# Substitutions in a minibinder against an Enterococcus glyoxalase family protein

Target, a glyoxalase family protein from Enterococcus: MNHIEIYVANLANTVQFYHWLLVCNLEFELDTHWVNGVTFRQGDCYLVFVEVAKEKQSMGYNRTHIGLNHLAFWATSRLKVDQIHDQLTIMNPTTLLYDQLYPFAGGQNQYAVYFEDPDRIKLEVVAV

Starting minibinder, 70 residues: SRRLRELIEYLEEMIEKLEETLEELEKAAKEGDEEEREEYEFMADVVENEIKLYEALLEKAREKMEAEEQ

Here is the predicted structure of the unmutated complex.
């Protein structure tokens, strides 16, 4: 996979969240930026976030409609999954999904945390 | 709890790393041309906001640990 591009409501909020998630926790780097967009990279794969005009935001994102249900990222270890979960529990507990099933909401062999980004896009961070 | 103490140590280490990164970015912004300065200033602003986020996390984690020790 080369890249995914995602439209967002507020670039500043998106940058703060994904810099925390991807750069501080998952070994991505902040790649490039421009007036309404940013790119985060891990190796040959990158994510593009673009803020859309306010008049395009009224529909919002809904993961139960046709389209993207969620994104999943590899963590380097189960310890990292726990660290992300602990940080979310303290900072943004209402963004956690399926937390009563943590860390096996995705199955017995998938050690994972599920949560929402600022636009309510569902995310998963998983280790073996 | 042990898990909470380990989290606090991790948060302290992350803040130290981010502060070092911020100093490097601020130095690079002063030494660069106008285009390089703008890029490094953007990156420094992002890192500054992350330091504030981690400082808030650390404060809350310490408060939670103090409550558990009652």
């Amino acid at each position: 996979m080369n890249h995914i591009e995602i439209y967002v409501a507020n670039l500043a909020n998106t940058v703060q969240f994904y810099h925390w998630l991807l750069v501080c926790n998952l070994e991505f780097e902040l790649d490039t930026h421009w007036v309404n967009g940013v790119t985060f990279r891990q190796g040959d794969c990158y994510l593009v976030f673009v803020e859309v005009a306010k008049e395009k935001q009224s529909m919002g994102y809904n993961r139960t409609h046709i389209g993207l249900n969620h994104l999943a990222f590899w963590a380097t270890s189960r310890l990292k999954v726990d660290q992300i979960h602990d940080q979310l529990t303290i900072m943004n507990p209402t963004t956690l999904l399926y937390d009563q099933l943590y860390p096996f909401a995705g199955g017995q062999n998938q050690y994972a945390v599920y949560f929402e980004d600022p636009d309510r896009i569902k995310l998963e961070v998983v280790a073996v | 709890s042990r898990r909470l103490r380990e989290l606090i140590e991790y948060l302290e280490e992350m803040i130290e790393k981010l502060e070092e990164t911020l100093e490097e970015l601020e130095k690079a912004a002063k030494e660069g041309d106008e285009e390089e300065r703008e890029e490094y200033e953007f990156m420094a602003d992002v890192v500054e906001n992350e330091i504030k986020l981690y400082e808030a996390l650390l404060e809350k984690a310490r408060e939670k640990m103090e409550a558990e020790e009652q």

The binder lays two helices across the target. Helix 1 meets a polar patch around target Asn25, Lys80, Asp82, Gln83 and Asp86. Helix 2 runs from target Leu30 and His33, past His19 and Trp20, to Gln87, Ile90 and Met91.

All structures and binding outcomes here come from computation, not measurement. Each design is made from and compared with the parent, the best design so far.

## 1. Leu53→Met and Lys60→Trp

On binder helix 2, Leu53 rests against target Met91 and Lys60 against target Ile90. The design comes out far behind in the prediction. It has no reliable placement on the target, so contacts cannot show which substitution is responsible.

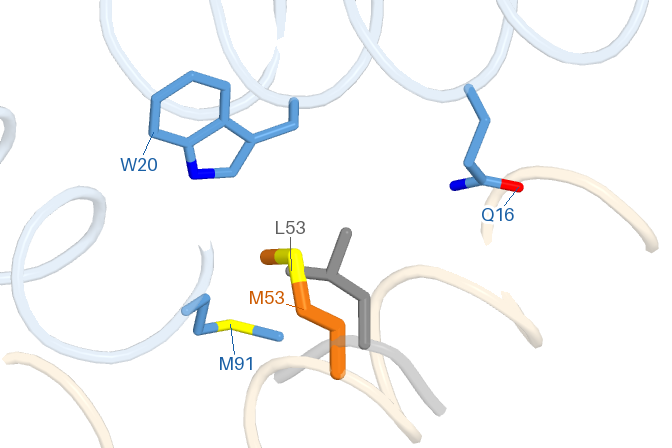
Leu53→Met near target Gln16, Trp20 and Met91, with the old side chain gray, the new one orange and target residues blue. Dashes in these pictures mark polar contacts in a single prediction; the text counts only contacts that most of the models share.

## 2. Arg3→Lys and Lys60→Phe

Arg3, on binder helix 1, forms salt bridges with target Asp82 and Asp86, while Lys60 touches target Ile90. The prediction puts this pair far behind the parent. Phe60 still meets target Ile90, but Lys3 only grazes target Asp86. Losing the salt bridges is a likely cost, though neither substitution is tested alone.

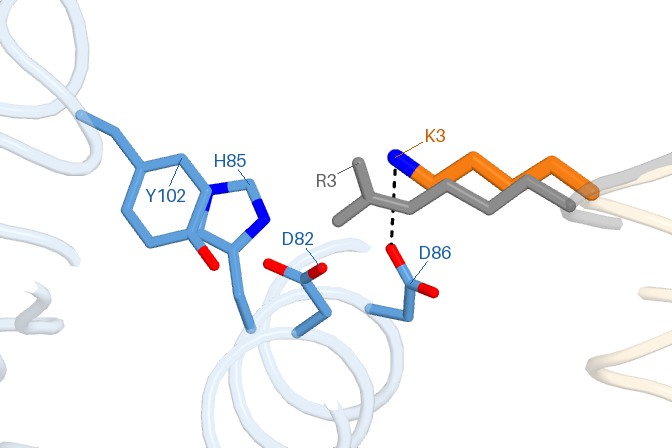
Arg3→Lys near target Asp82, His85, Asp86 and Tyr102.

## 3. Glu50→Pro

Glu50, midway along binder helix 2, lies against target His19 and Trp20 and hydrogen-bonds to the latter's backbone. Proline comes out behind in the prediction. It touches target His19 and Cys24 but not Trp20. Binder Asn49 gains contact with target Gln16, while binder Tyr10 loses its hydrogen bond to target Lys80. Proline lacks a backbone amide hydrogen and probably strains the helix.

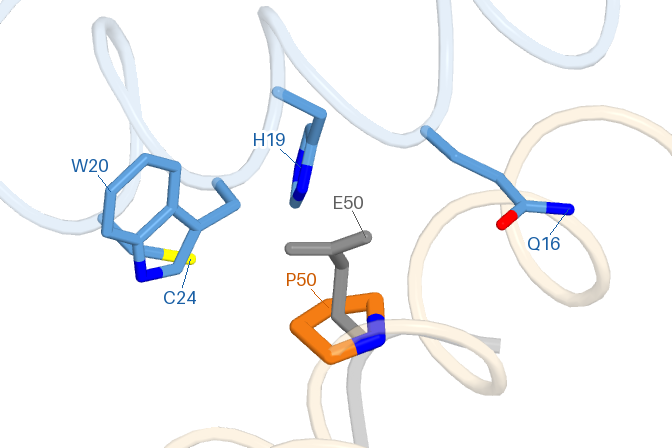
Glu50→Pro beside target Gln16, His19, Trp20 and Cys24.

## 4. Tyr10→Glu and Glu39→Asp

Tyr10 on binder helix 1 hydrogen-bonds to target Asn25 and Lys80 and touches Gln83; Glu39 on helix 2 hydrogen-bonds to target His33. In the prediction, the design falls behind. Glu10 keeps the contact with target Gln83 and forms a salt bridge with Lys80, and binder Leu11 meets target Gln87. The shorter Asp39 hardly reaches target His33, which may account for part of the loss.

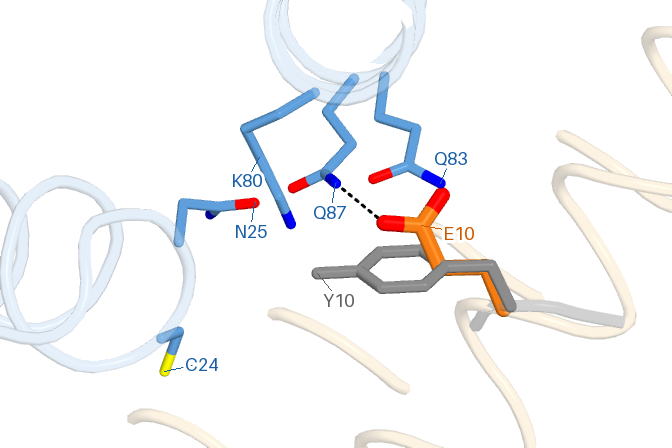
Tyr10→Glu among target Asn25, Lys80, Gln83 and Gln87.

## 5. Leu7→Ile and Glu50→Lys

Leu7 on binder helix 1 contacts target Asp86, and Glu50 sits against target His19 and Trp20. Together the substitutions come out far behind in the prediction, with no dependable binding arrangement. A branched residue less suited to helices and a long side chain of reversed charge are both possible causes.

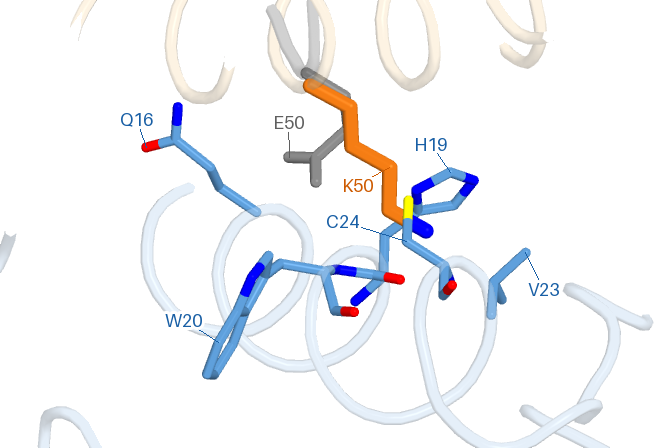
Glu50→Lys, overlaid on the parent's pose, near target His19, Trp20, Val23 and Cys24.

## 6. Leu57→Tyr

Leu57 on binder helix 2 nestles among target Gln87, Ile90 and Met91. Tyrosine lands behind the parent in the prediction. Of those three residues it keeps only Met91, which binder Leu53 no longer touches. Binder Leu7 gains contact with target Ile90, and Glu50 a hydrogen bond to target His19. The rigid ring seems to fit this spot less well than an aliphatic chain.

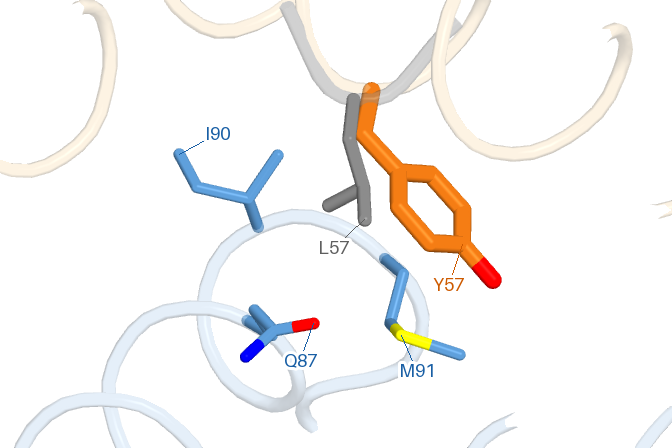
Leu57→Tyr beside target Gln87, Ile90 and Met91.

## 7. Glu50→Phe and Ala61→Gly

Binder Glu50 contacts target His19 and Trp20, while Ala61, farther along helix 2, only brushes target Ile90. This design comes out far behind in the prediction and cannot be placed with confidence. Phenylalanine may crowd the interface and glycine may loosen the helix, but their effects cannot be separated.

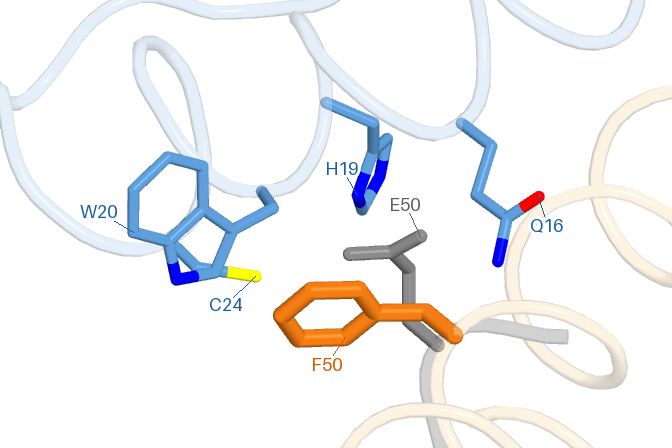
Glu50→Phe near target Gln16, His19, Trp20 and Cys24.

## 8. Arg3→His and Lys64→Ser

Binder Arg3 pairs with target Asp82 and Asp86; Lys64, late in helix 2, skims target Thr89. The prediction leaves the design behind the parent. His3 touches and hydrogen-bonds to target Asp86 but makes no salt bridge, Ser64 has no lasting contact, and binder Glu39 loses its bond to target His33. As in design 2, the acidic pair appears to prefer arginine's broad, charged tip.

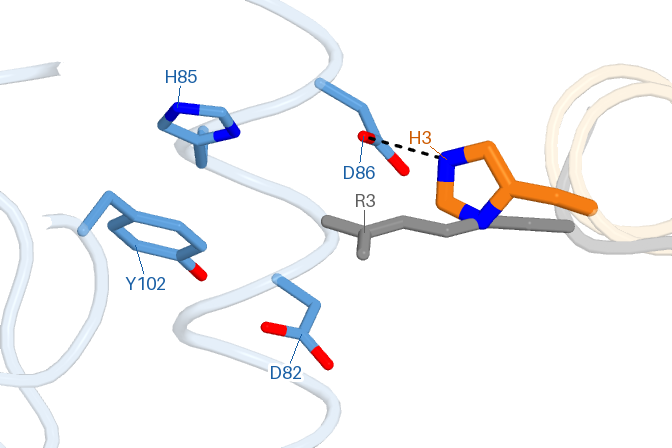
Arg3→His near target Asp82, His85, Asp86 and Tyr102.

## 9. Phe42→Leu and Leu57→Pro

Phe42 on binder helix 2 covers target strand residues Leu30 and His33, and Leu57 meets target Gln87, Ile90 and Met91. The pair finishes far behind in the prediction, without a trustworthy pose. Proline within the helix is a plausible cause, although losing the aromatic ring could contribute.

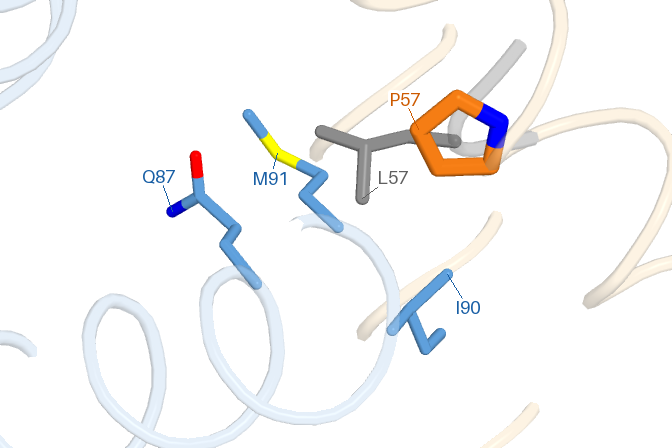
Leu57→Pro beside target Gln87, Ile90 and Met91.

## 10. Phe42→His and Leu53→Met

Binder Phe42 lies on target Leu30 and His33, and binder Leu53 on target Met91. In the prediction, this design comes out far behind. Met53 adds contact with target Trp20, and binder Tyr10 bonds to the backbone of target Cys24. However, His42 loses target Leu30, and binder Glu39 loses its bond to target His33. A smaller, more polar ring may cover the strand poorly, though Met53, also present in design 1, may share the blame.

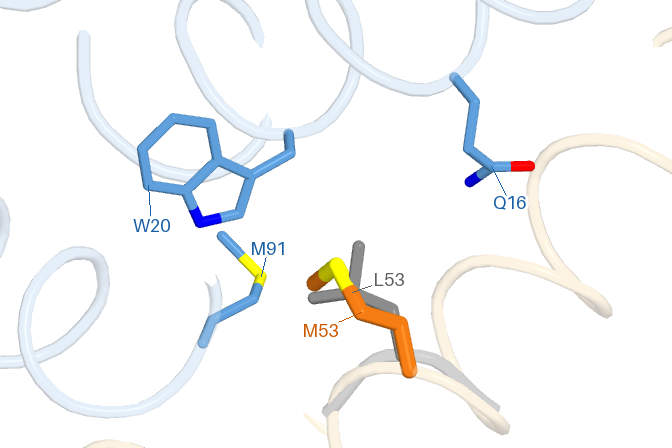
Leu53→Met near target Gln16, Trp20 and Met91.

## 11. Met14→Arg and Glu50→Leu

Met14 on binder helix 1 lightly touches target Cys24, and Glu50 meets target His19 and Trp20. The design trails far behind in the prediction. No convincing pose emerges, so a charge near target Cys24 and a bulky hydrophobic group at binder position 50 remain only candidate explanations.

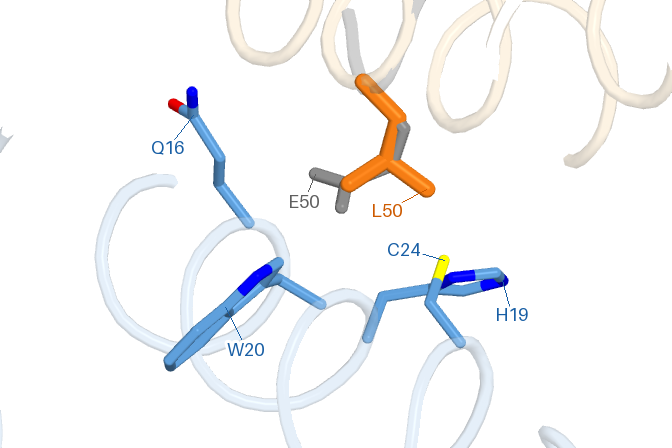
Glu50→Leu near target Gln16, His19, Trp20 and Cys24.

## 12. Leu57→His

Binder Leu57 contacts target Gln87, Ile90 and Met91. Histidine comes out far behind in the prediction. Like tyrosine, it retains only target Met91. Binder Leu7 and Tyr10 pick up target Ile90 and Gln87, respectively, but binder Tyr54 loses target Cys24 and Asn25, and Arg3 no longer packs against target Asp82. A polar ring here probably disturbs the seating of both helices.

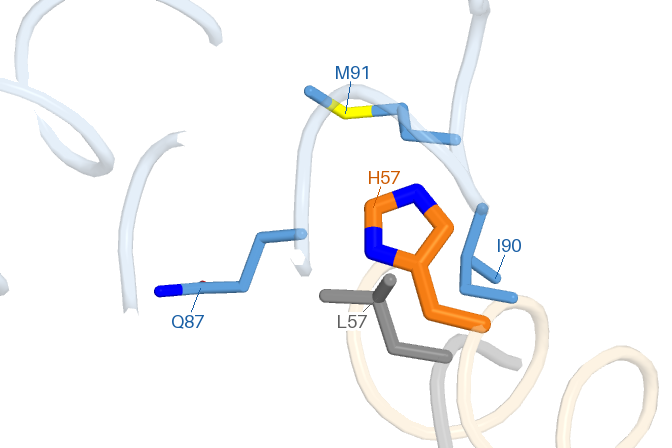
Leu57→His beside target Gln87, Ile90 and Met91.

## 13. Phe42→Tyr and Leu57→Met

Binder Phe42 rests on target Leu30 and His33, and binder Leu57 on target Gln87, Ile90 and Met91. The design comes out far ahead in the prediction and becomes the parent.

Tyr42 preserves both strand contacts. Met57 keeps target Gln87 and Met91 and trades Ile90 for Trp20, while binder Ala56 replaces Leu53 against target Met91. Flexible methionine may settle between the target helices in a way the rings cannot, but the gain could come from either substitution or both.

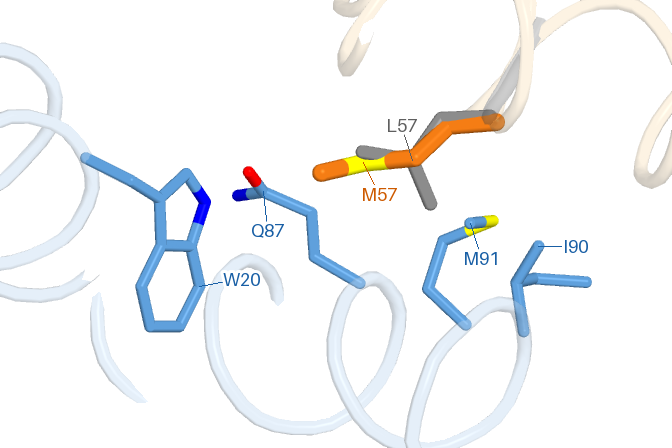
Leu57→Met among target Trp20, Gln87, Ile90 and Met91.

## 14. Glu50→Ser

In the new parent, binder Glu50 still lies against target His19 and Trp20 and bonds to the Trp20 backbone. Serine moves ahead in the prediction, and this design becomes the parent. Ser50 exchanges those contacts for a hydrogen bond to target His19. A small polar side chain probably suits this close approach, avoiding both bulk and the backbone strain of proline.

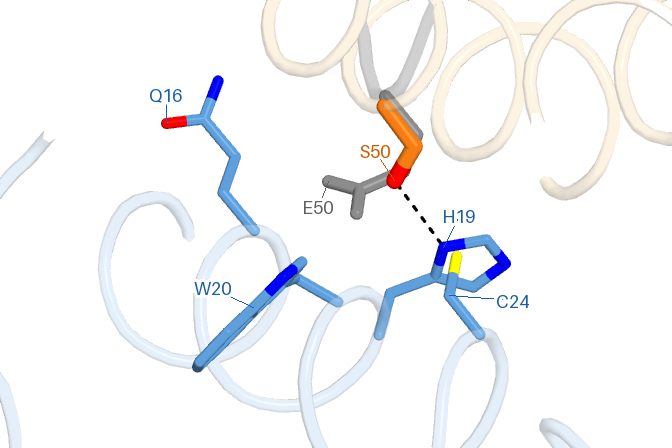
Glu50→Ser beside target Gln16, His19, Trp20 and Cys24.

## 15. Met43→Phe and Ala56→Glu

On binder helix 2, Met43 just reaches target Leu30 and Ala56 touches target Met91. The prediction puts the design about level with the parent, which is retained. Phe43 lies against target Leu30 and Thr32, Glu56 keeps target Met91, and binder Glu39 gains a bond to target Thr32. Binder Tyr42 loses target Leu30, so gains and losses may cancel.

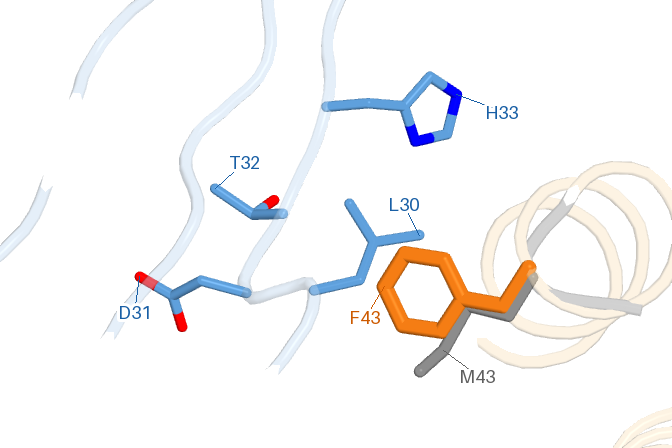
Met43→Phe near target Leu30, Asp31, Thr32 and His33.

## 16. Ala28→Leu

Ala28 on binder helix 1 makes no sustained contact with the target. Leucine comes out roughly even in the prediction and is not kept. It also fails to engage the target, probably because this position lies away from the interface.

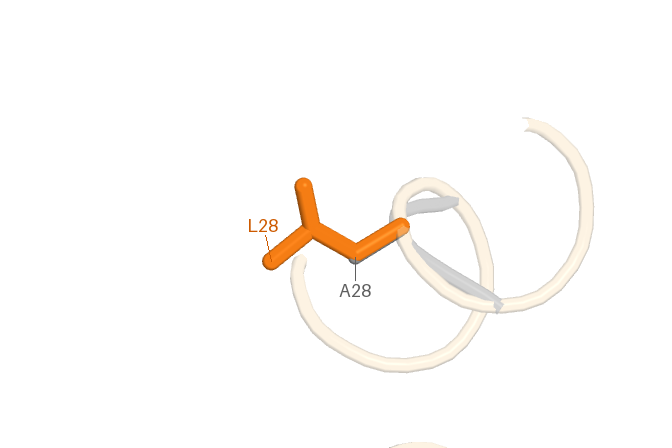
Ala28→Leu, with no target residue near enough to draw.

## 17. Tyr10→Leu

Binder Tyr10 hydrogen-bonds to target Asn25 and Lys80 and rests on Gln83. The prediction shows little change, and the parent stays. Leu10 keeps only target Gln83, while binder Arg3 adds packing against target Asp86. The tyrosine's hydrogen bonds therefore seem dispensable in this parent.

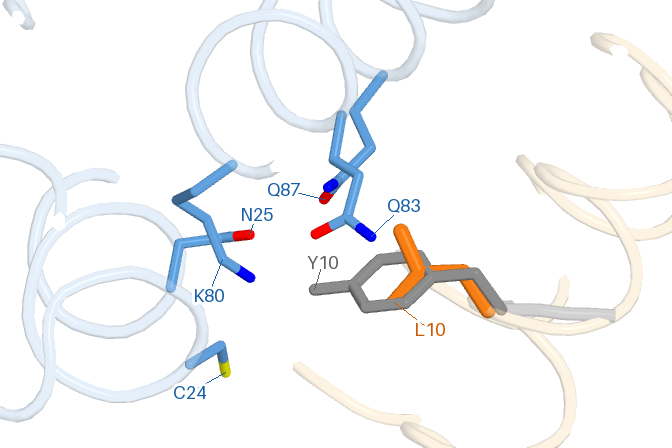
Tyr10→Leu among target Asn25, Lys80, Gln83 and Gln87.

## 18. Lys60→Arg

Binder Lys60 lies along target Ile90 and Met91. Arginine comes out about level in the prediction and is not carried forward. It keeps both contacts and adds a hydrogen bond to the backbone of target Ile90. That bond may add little because water competes for it.

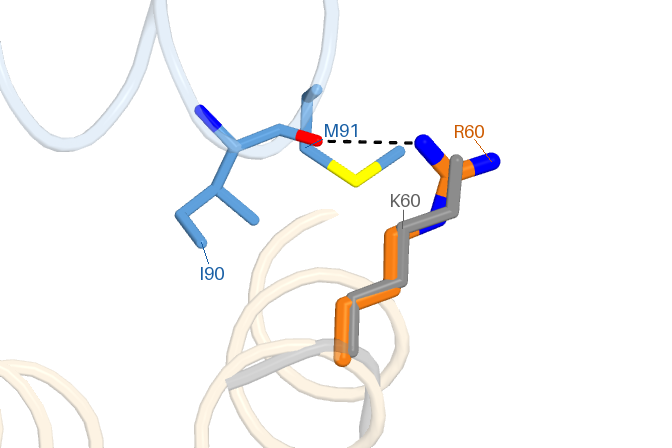
Lys60→Arg beside target Ile90 and Met91.

## The resulting binder and the target's preferences

The best overall is design 14, which carries Phe42→Tyr, Glu50→Ser and Leu57→Met and comes out far ahead of the start in the prediction, with a confidently modelled interface.

Final sequence: SRRLRELIEYLEEMIEKLEETLEELEKAAKEGDEEEREEYEYMADVVENSIKLYEAMLEKAREKMEAEEQ

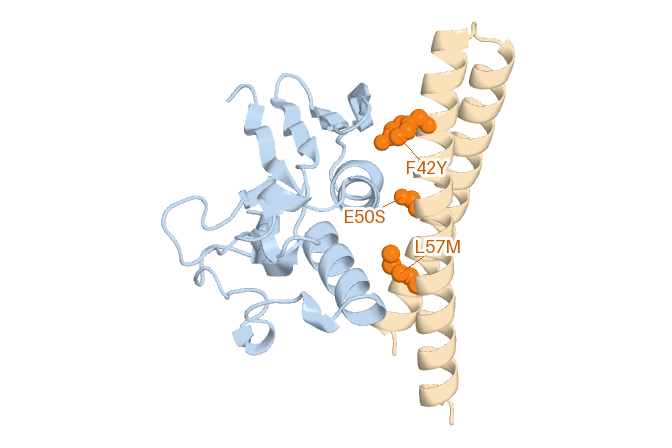
The final complex, with the target pale blue, the binder pale orange and side chains that differ from the start as orange spheres.

On binder helix 2, the predictions favor a small polar residue at position 50, where serine bonds to target His19. They also favor tyrosine at 42, over target Leu30 and His33, together with flexible, hydrophobic methionine at 57, against target Gln87 and Met91. Binder Val46, Leu53 and Tyr54 supply the central packing around target His19 and Trp20, though Val46 and Tyr54 are never varied. Lysine and arginine serve about equally at 60.

On binder helix 1, the predictions appear to favor arginine at 3, facing target Asp82 and Asp86, while position 10 accepts tyrosine or leucine.

The clearest things to avoid are proline at 50 and tyrosine or histidine at 57. On the weaker evidence of paired substitutions, the predictions also disfavor lysine, leucine or phenylalanine at 50, proline at 57, smaller residues at 42, methionine at 53 and aromatic residues at 60.